User: A phenylalanine on one of the target's loops sits at the edge of the binding site, among the contacts of a 68-residue minibinder. The target is a bacterial GST N-terminal domain-containing protein.

Target: MEELPMKLIGMLDSPYVRRVAISLDLMGVSFEHVALSVFGSFEAFRAINPVVKAPSLVLDDGNVLMDSTLIIDYFEAQACADKKLMPQQAMPLVASLQVLGLALAACEKTVQIVYERQLRPEEKRHQPWLDRVVGQLLAACREWETRLACMQPAMRDRPDQAAITSAVAWSFIQLMIADVVRADDFPELHAHAARLEETKLFKRYPQA

Starting binder: MKNLSSEEKVEEVMRPMRALASPFAEMGRTAEGRAEFFRRMARHLRETGRIDVSDEEIEELVERFKRR

A model of the two together, with the target as the first chain:
């Protein structure tokens, strides 16, 4: 019996799907990318994962993992030392996790801003709350930029997890709210993403 | 601002929608919900200068989107 490939379910437009695809490829993990949208293919997605969350990864035994960080953690734990994307020493690991936390929190704040500003009916918008969330996001971006620059991320040919996730998260933020998080205000984040987006690895899994 | 065809404008609106699909899955469950999501996203792209569309053209783009 031929072994079935693992399947990564979701659209690369999502920063969470995209960071999984890039990370697994770089770690040497084989998978089939199945471009199912929760919008256009809701029932097909629900049949795979009743929670209807992307990314979902179907393992070769049929078990389903979700949450991009948990999926990546599963493979990180099993990776040989030369394939790991996270530092193994405590101090560099803390630094990497701080950058990752900021990148992922920025994605979450971005979704909140988009909902309140663009999707919530205008008469129900709560401007003081929106202003607070924007302020929190901009503060996070300032800290994120400083920490990323100080880390001296891995080279273009083999970026680490902090480098990958930061580039993917930044490209997502620019796609969604470039008028709020201006590239001119965060040149280190912007340049970082631009460099990685030009690599063969990132072009294999484009945001669009 | 690019000079885009109607189909290119639909794709420009769909791209950020796809990026948001998981957090807003319930809004996308019905055709009516997807059409409203599309409409609001198109307005956002206009406000930020990424597409050049009138209110009338947005409704035409919504109809194109609904037929996909």
């Amino acid at each position: 019996m031929e072994e079935l490939p693992m399947k990564l379910i979701g659209m690369l437009d999502s920063p969470y799907v995209r960071r999984v695809a890039i990370s697994l490829d770089l770690m040497g993990v084989s998978f089939e990318h199945v471009a199912l949208s929760v919008f256009g293919s809701f029932e097909a997605f629900r049949a795979i994962n009743p929670v209807v969350k992307a990314p979902s990864l179907v393992l070769d035994d049929g078990n389903v993992l979700m949450d991009s960080t948990l999926i990546i953690d599963y493979f990180e734990a099993q990776a040989c030392a030369d394939k790991k994307l996270m530092p193994q020493q405590a101090m560099p690991l803390v630094a990497s996790l701080q950058v990752l936390g900021l990148a992922l929190a920025a994605c979450e704040k971005t979704v909140q801003i988009v909902y309140e500003r663009q999707l919530r009916p205008e008469e129900k918008r709560h401007q003081p709350w929106l202003d607070r969330v924007v302020g929190q996001l901009l503060a996070a971006c300032r800290e994120w930029e400083t920490r990323l620059a100080c880390m001296q991320p891995a080279m273009r040919d083999r970026p680490d997890q902090a480098a990958i996730t930061s580039a993917v998260a930044w490209s997502f933020i620019q796609l969604m709210i470039a008028d709020v998080v201006r590239a001119d205000d965060f040149p280190e984040l912007h340049a970082h993403a631009a460099r990685l987006e030009e690599t063969k690895l990132f072009k294999r899994y484009p945001q669009a | 601002m690019k000079n885009l065809s109607s189909e290119e404008k639909v794709e420009e609106v769909m791209r950020p929608m796809r990026a948001l699909a998981s957090p807003f899955a319930e809004m996308g469950r019905t055709a009516e919900g997807r059409a409203e999501f599309f409409r609001r996203m198109a307005r956002h792209l206009r406000e930020t200068g990424r597409i050049d569309v009138s209110d009338e053209e947005i409704e035409e783009l919504v109809e194109r989107f609904k037929r996909r």

How do they fit together?

Model: All structures and outcomes here come from computation, not measurement. That phenylalanine, target F39, meets binder M17, A21, R34 and F37. The binder also covers a hydrophobic stretch of the target (V111, V114, Y115, L119, F172, M176), and its R18 forms a salt bridge with target D13. Each design is compared with the parent, the best design so far.

User: What does R15E+R34Q do to the binder?

Model: It gives a poorer predicted binder. In the parent, R15 in helix 1 rests on target A208 and R34 in helix 3 on target F39. The variant has no reliable pose, so its contacts are unknown. Losing positive charge may matter, but the mutations cannot be separated.

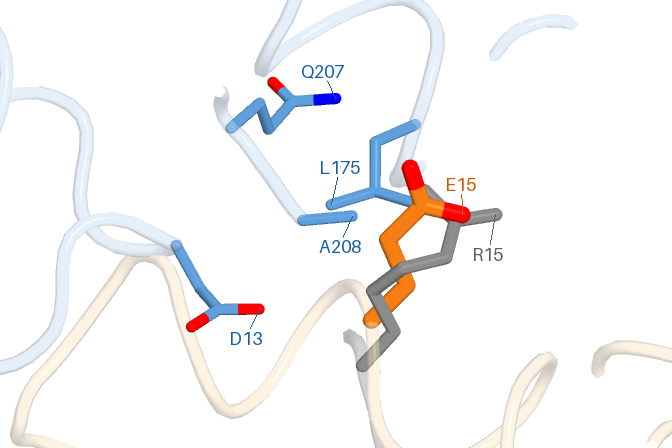
R15E, laid onto the parent's pose near target D13, L175, Q207 and A208, with the old side chain gray, the new one orange and target residues blue. Here and below, any dashes link polar atoms that lie close in one sampled model; the description keeps to bonds found in a majority of the models.

User: And P16F+A21G?

Model: The modelled interface improves. P16 in helix 1 touches target M176, while the larger F16 covers L175 too, plausibly burying more hydrophobic surface. In the following loop, G21 only grazes target V38 and F39, where alanine packs. Binder M17 and R34 leave F39, while R18, S22 and F24 pick up target M11, K53 and F39, respectively. Both mutations enter the parent, with the credit shared.

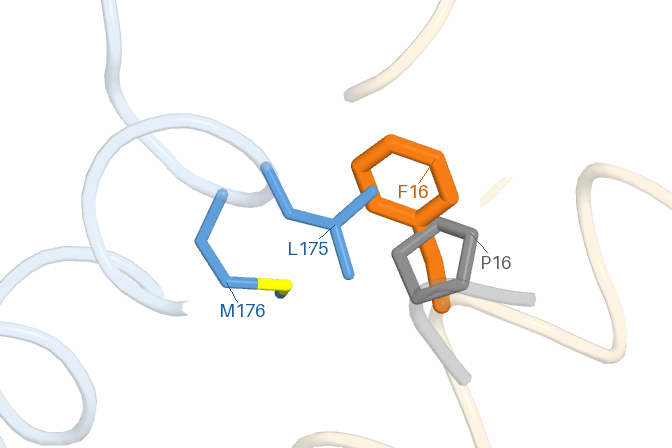
P16F beside target L175 and M176.

User: What about G28A?

Model: This is a poorer predicted binder, so G28 stays. The glycine in helix 2 brushes target F39 and F42. Alanine packs against F39, but binder M41 loses target V114. The added methyl may shift the binder slightly in this parent.

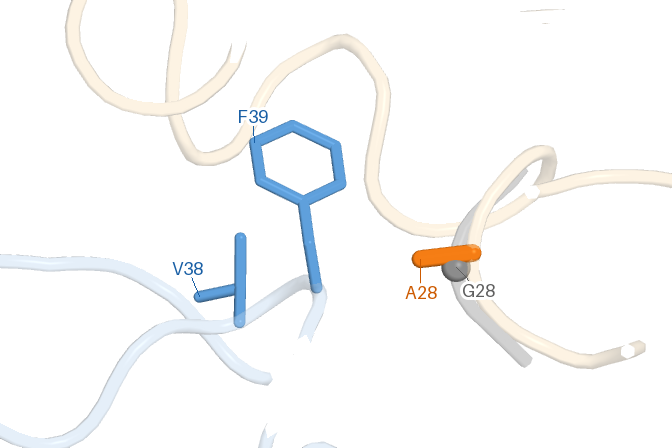
G28A near target V38 and F39.

User: How does R15A+M27A fare?

Model: The modelled interface deteriorates sharply. Alanines replace the long side chains that reach target A208 and, from helix 2, target L119, and no dependable pose emerges. Either truncation could be responsible.

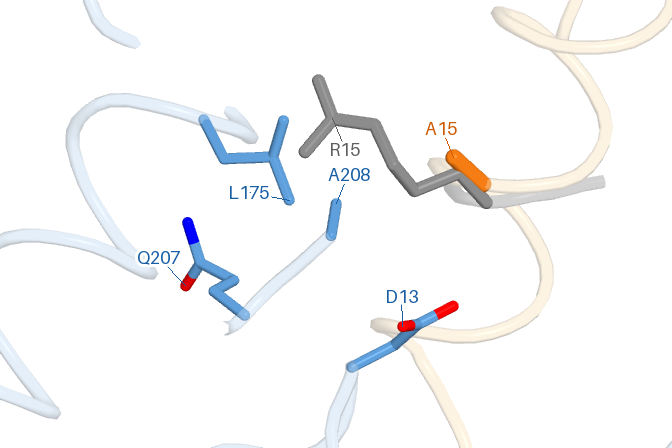
R15A with target D13, L175, Q207 and A208.

User: What happens with M27Y+L45A?

Model: The result is a better predicted binder and the new parent. Y27 lies against target L119 as methionine does, offering a broader, more rigid surface. Position 45 in helix 3 has no lasting target contact either way. Binder M41 gains target L119 and H44 gains M176, although binder R29 nears the like-charged target R46. Tighter hydrophobic packing may explain the gain, but neither mutation is tested alone.

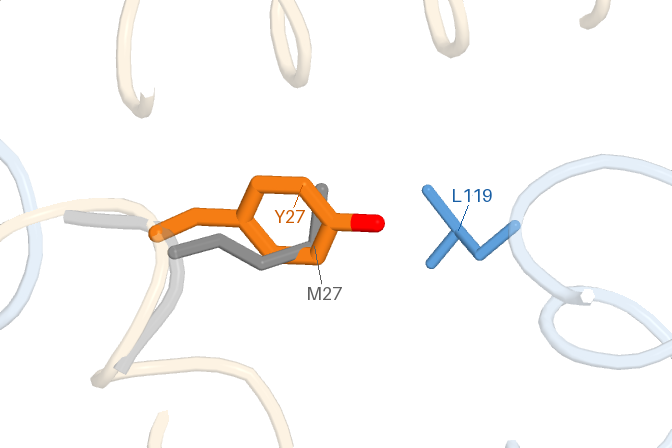
M27Y next to target L119.

User: And P23D?

Model: The modelled interface improves, and D23 is kept. This loop position touches target V111 as either proline or aspartate, so its own contacts don't explain the gain. Elsewhere, binder R34 gains a hydrogen bond to the backbone of target F39, and T48 packs against target D179. Removing proline's constraint may let the flanking helices settle.

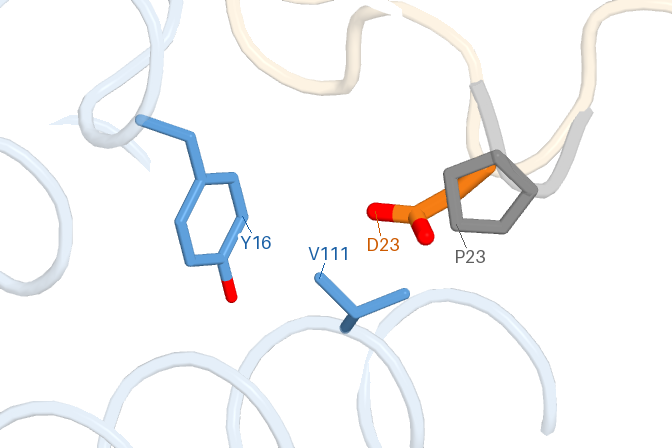
P23D with target Y16 and V111.

User: What comes of A25I+H44F?

Model: A much poorer predicted binder. In helix 2, A25 touches target V38 and V52, but isoleucine keeps only V52. In helix 3, F44 retains histidine's packing against target Q118 and M176, but its ring cannot make the hydrogen bond to the M176 backbone. Binder T48 also loses target D179. Both the added bulk and the missing polar atom are plausible causes.

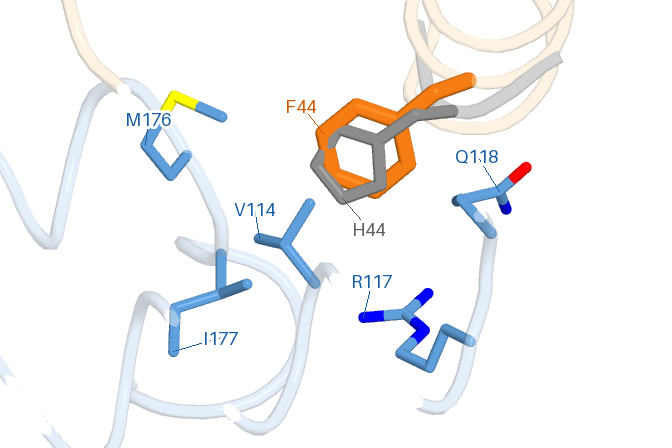
H44F among target V114, R117, Q118, M176 and I177.

User: What about A19T+S22Y+Y27F+R43M?

Model: The modelled interface deteriorates badly, with no trustworthy pose. In the parent, A19 sits against target D13 and F172, and S22 hydrogen-bonds to the backbone of target A54. Enlarging either could cause crowding. Y27, on target L119, also loses its hydroxyl, while R43 hardly reaches target Q118. No single mutation can be blamed.

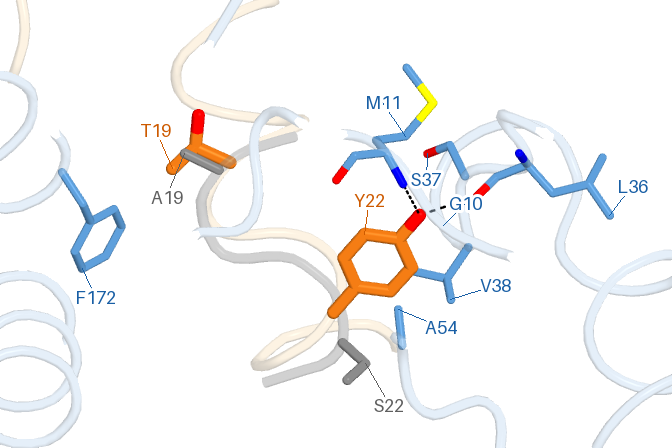
S22Y and A19T with target G10, M11, L36, S37, V38, A54 and F172.

User: And R15M+G28N+R29L+R43I?

Model: This too is a far poorer predicted binder. M15 adds target D13 and L175 to arginine's A208 contact, and N28 packs against target F39, but L29 loses arginine's hold on target F42. I43 remains peripheral. The binder's loop also rearranges: S22 moves its hydrogen bond from target A54 to V52, and D23 trades target V111 for a salt bridge with K53. The new contacts apparently fail to make up for the old ones.

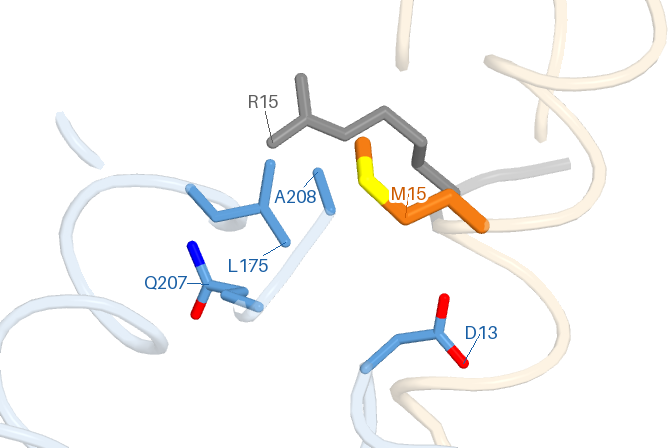
R15M near target D13, L175, Q207 and A208.

User: How does G28F+E47D compare?

Model: The modelled interface is essentially unchanged, and the parent stays. F28 packs against target V38 and F39, and binder M14 and R18 also reach F39, but A25 and R34 lose their contacts with that loop. In helix 3, the shorter D47 keeps glutamate's hydrogen bond to target Q118 and gives up its salt bridge with R117. Gains and losses may cancel.

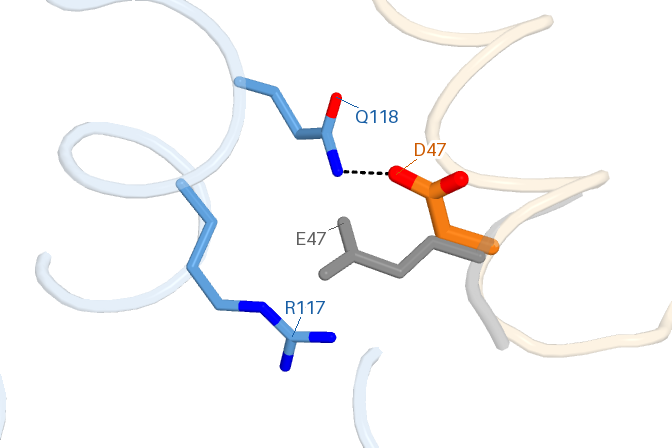
E47D beside target R117 and Q118.

User: What does N3K+G28A+E47D+F65Y give?

Model: A better predicted binder, so all four mutations are carried forward. A28 now nestles against target V38, F39 and F42, and binder Y27 gains F39. D47 again keeps target Q118 without R117. K3 makes no stable target contact, and Y65 in helix 4 just grazes F39. Binder A25 loses target V38, M41 loses Q118, and R34 loses its hydrogen bond to F39. G28A alone is unfavorable in an earlier parent, so its effect may depend on its surroundings, or the other mutations may supply the gain.

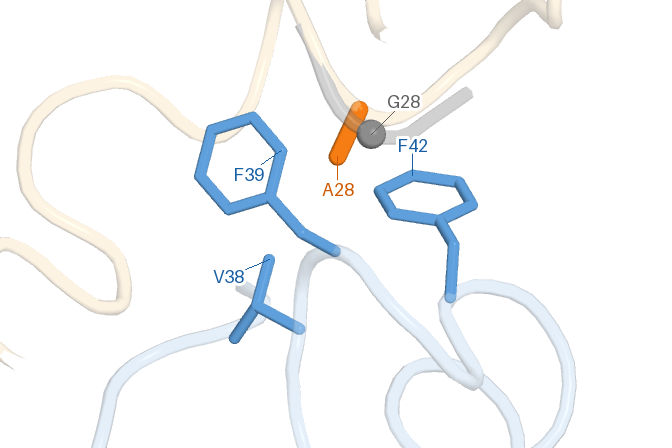
G28A with target V38, F39 and F42.

User: What about R40E?

Model: The modelled interface deteriorates greatly. R40 in helix 3 packs against target L119 and donates a hydrogen bond to the Q118 backbone, despite lying near target R125. Glutamate removes that like-charge pairing and still touches Q118 and L119, but it cannot donate the bond. Arginine's reach and hydrogen bonding seem to outweigh any repulsion, and a new backbone bond from binder H44 to target Q118 does not compensate.

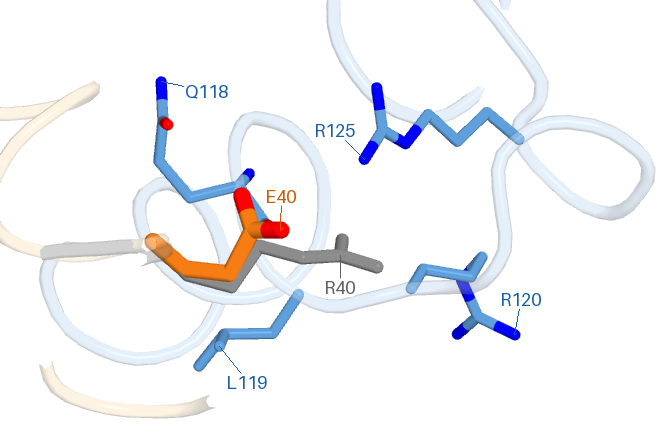
R40E near target Q118, L119, R120 and R125.

User: And L20I+F37E?

Model: The pair makes a much poorer predicted binder. I20 in helix 1 adds target V111, V114 and Y115 to leucine's M176 contact. In helix 3, F37 spans target F39 and L119, whereas E37 keeps F39, loses L119 and hydrogen-bonds to Y115. Binder Y27 loses F39, and R40 loses its bond to target Q118. Placing a charge among hydrophobic side chains is probably costly, though I20 may contribute.

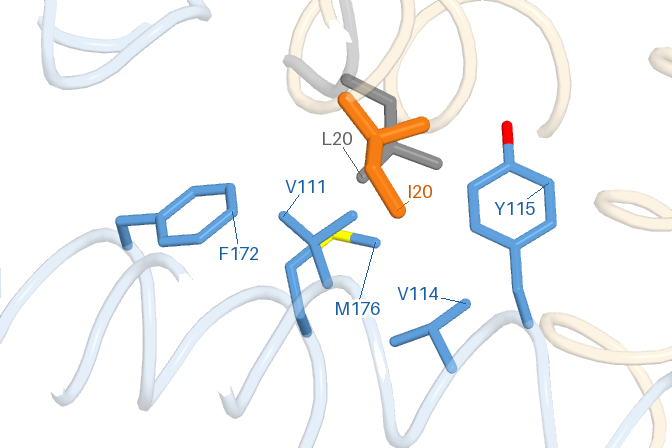
L20I among target V111, V114, Y115, F172 and M176.

User: How does A19P+M41F turn out?

Model: The modelled interface deteriorates steeply. P19 keeps alanine's contacts with target D13 and F172, but proline may distort helix 1. In helix 3, F41 extends methionine's contact with target V114 to Q118 and L119. Meanwhile binder F16 loses target L175, Y27 loses F39, and R40 loses its bond to Q118, though H44 gains one there. Either mutation could be displacing its neighbors.

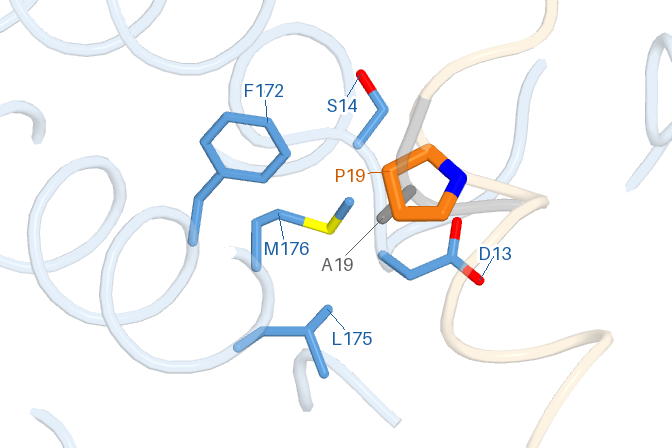
A19P with target D13, S14, F172, L175 and M176.

User: What about A19N+R29S?

Model: It is a far poorer predicted binder. N19 keeps target D13 and F172, adds L175 and hydrogen-bonds to Q207. S29 still touches target F42, with less side chain to offer than arginine, and binder Y27 loses F39. The contacts alone don't explain so large a drop. Threonine, proline and asparagine at 19 all appear in much poorer designs, suggesting limited room, though each comes with other mutations.

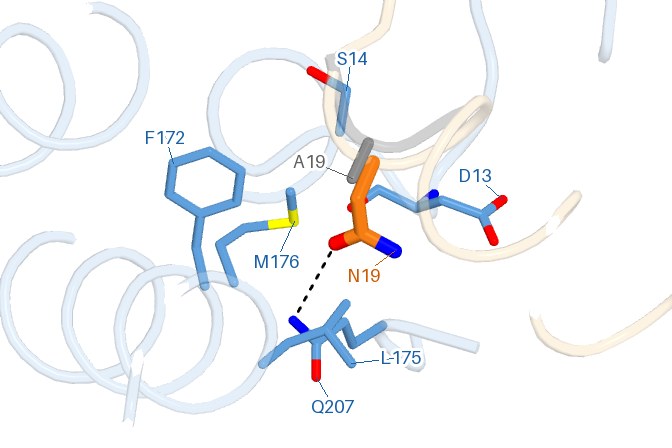
A19N with target D13, S14, F172, L175, M176 and Q207.

User: And G21F+R29Y?

Model: The modelled interface deteriorates heavily. G21 skims target V38 and F39, while F21 packs against V38 only. Y29 keeps arginine's contact with target F42. Binder M41 gains target L119, but Y27 loses F39. A ring at 21 may wedge the two proteins' loops apart, though Y29 could share the blame.

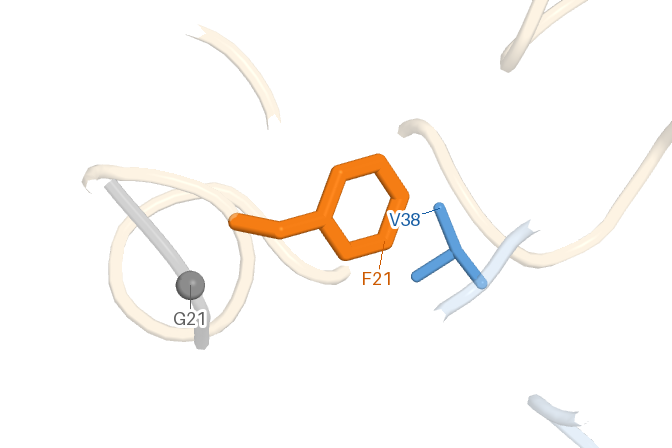
G21F beside target V38.

User: Which design is best overall?

Model: The one carrying N3K+P16F+A21G+P23D+M27Y+G28A+L45A+E47D+F65Y. It is a far better predicted binder than the start, with a confidently modelled interface.

Final binder: MKKLSSEEKVEEVMRFMRALGSDFAEYARTAEGRAEFFRRMARHARDTGRIDVSDEEIEELVERYKRR

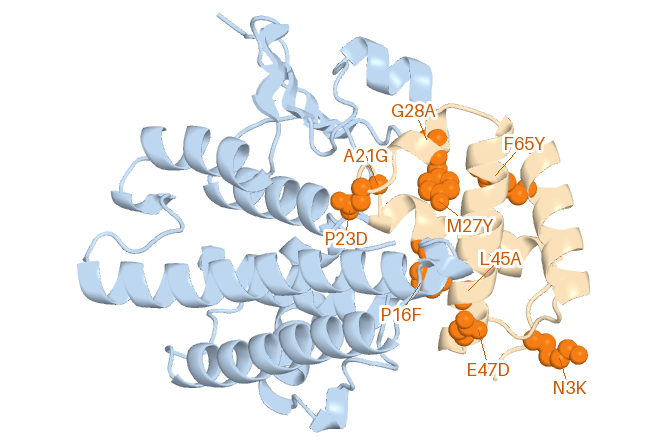
The final complex, with the target pale blue, the binder pale orange and side chains that differ from the start as orange spheres.

User: What does this target want from a binder?

Model: The predictions favor hydrophobic cover on both sides of the site. Binder M17, Y27, A28, R34 and F37 surround target F39, with R29 on F42. Binder F16 and L20 cover target M176, F24 lies on V111, Y115 and L119, and M41 meets V114. Small residues appear to suit binder positions 19, 21, 22 and 25, and aspartate is favored over proline at 23.

The favored polar contacts include binder R18 with target D13, and hydrogen bonds to the target backbone: S22 to A54, R40 to Q118, H44 to M176, and R50 to Q174 and L175.

The clearest thing to avoid is glutamate at binder position 40. Replacing R15 or R29, adding bulk at the small positions, putting a charge at 37 and removing the polar ring at 44 also look unfavorable, though only as parts of combined mutations. Extra contacts alone do not make a better predicted binder, especially when they displace existing packing or backbone hydrogen bonds.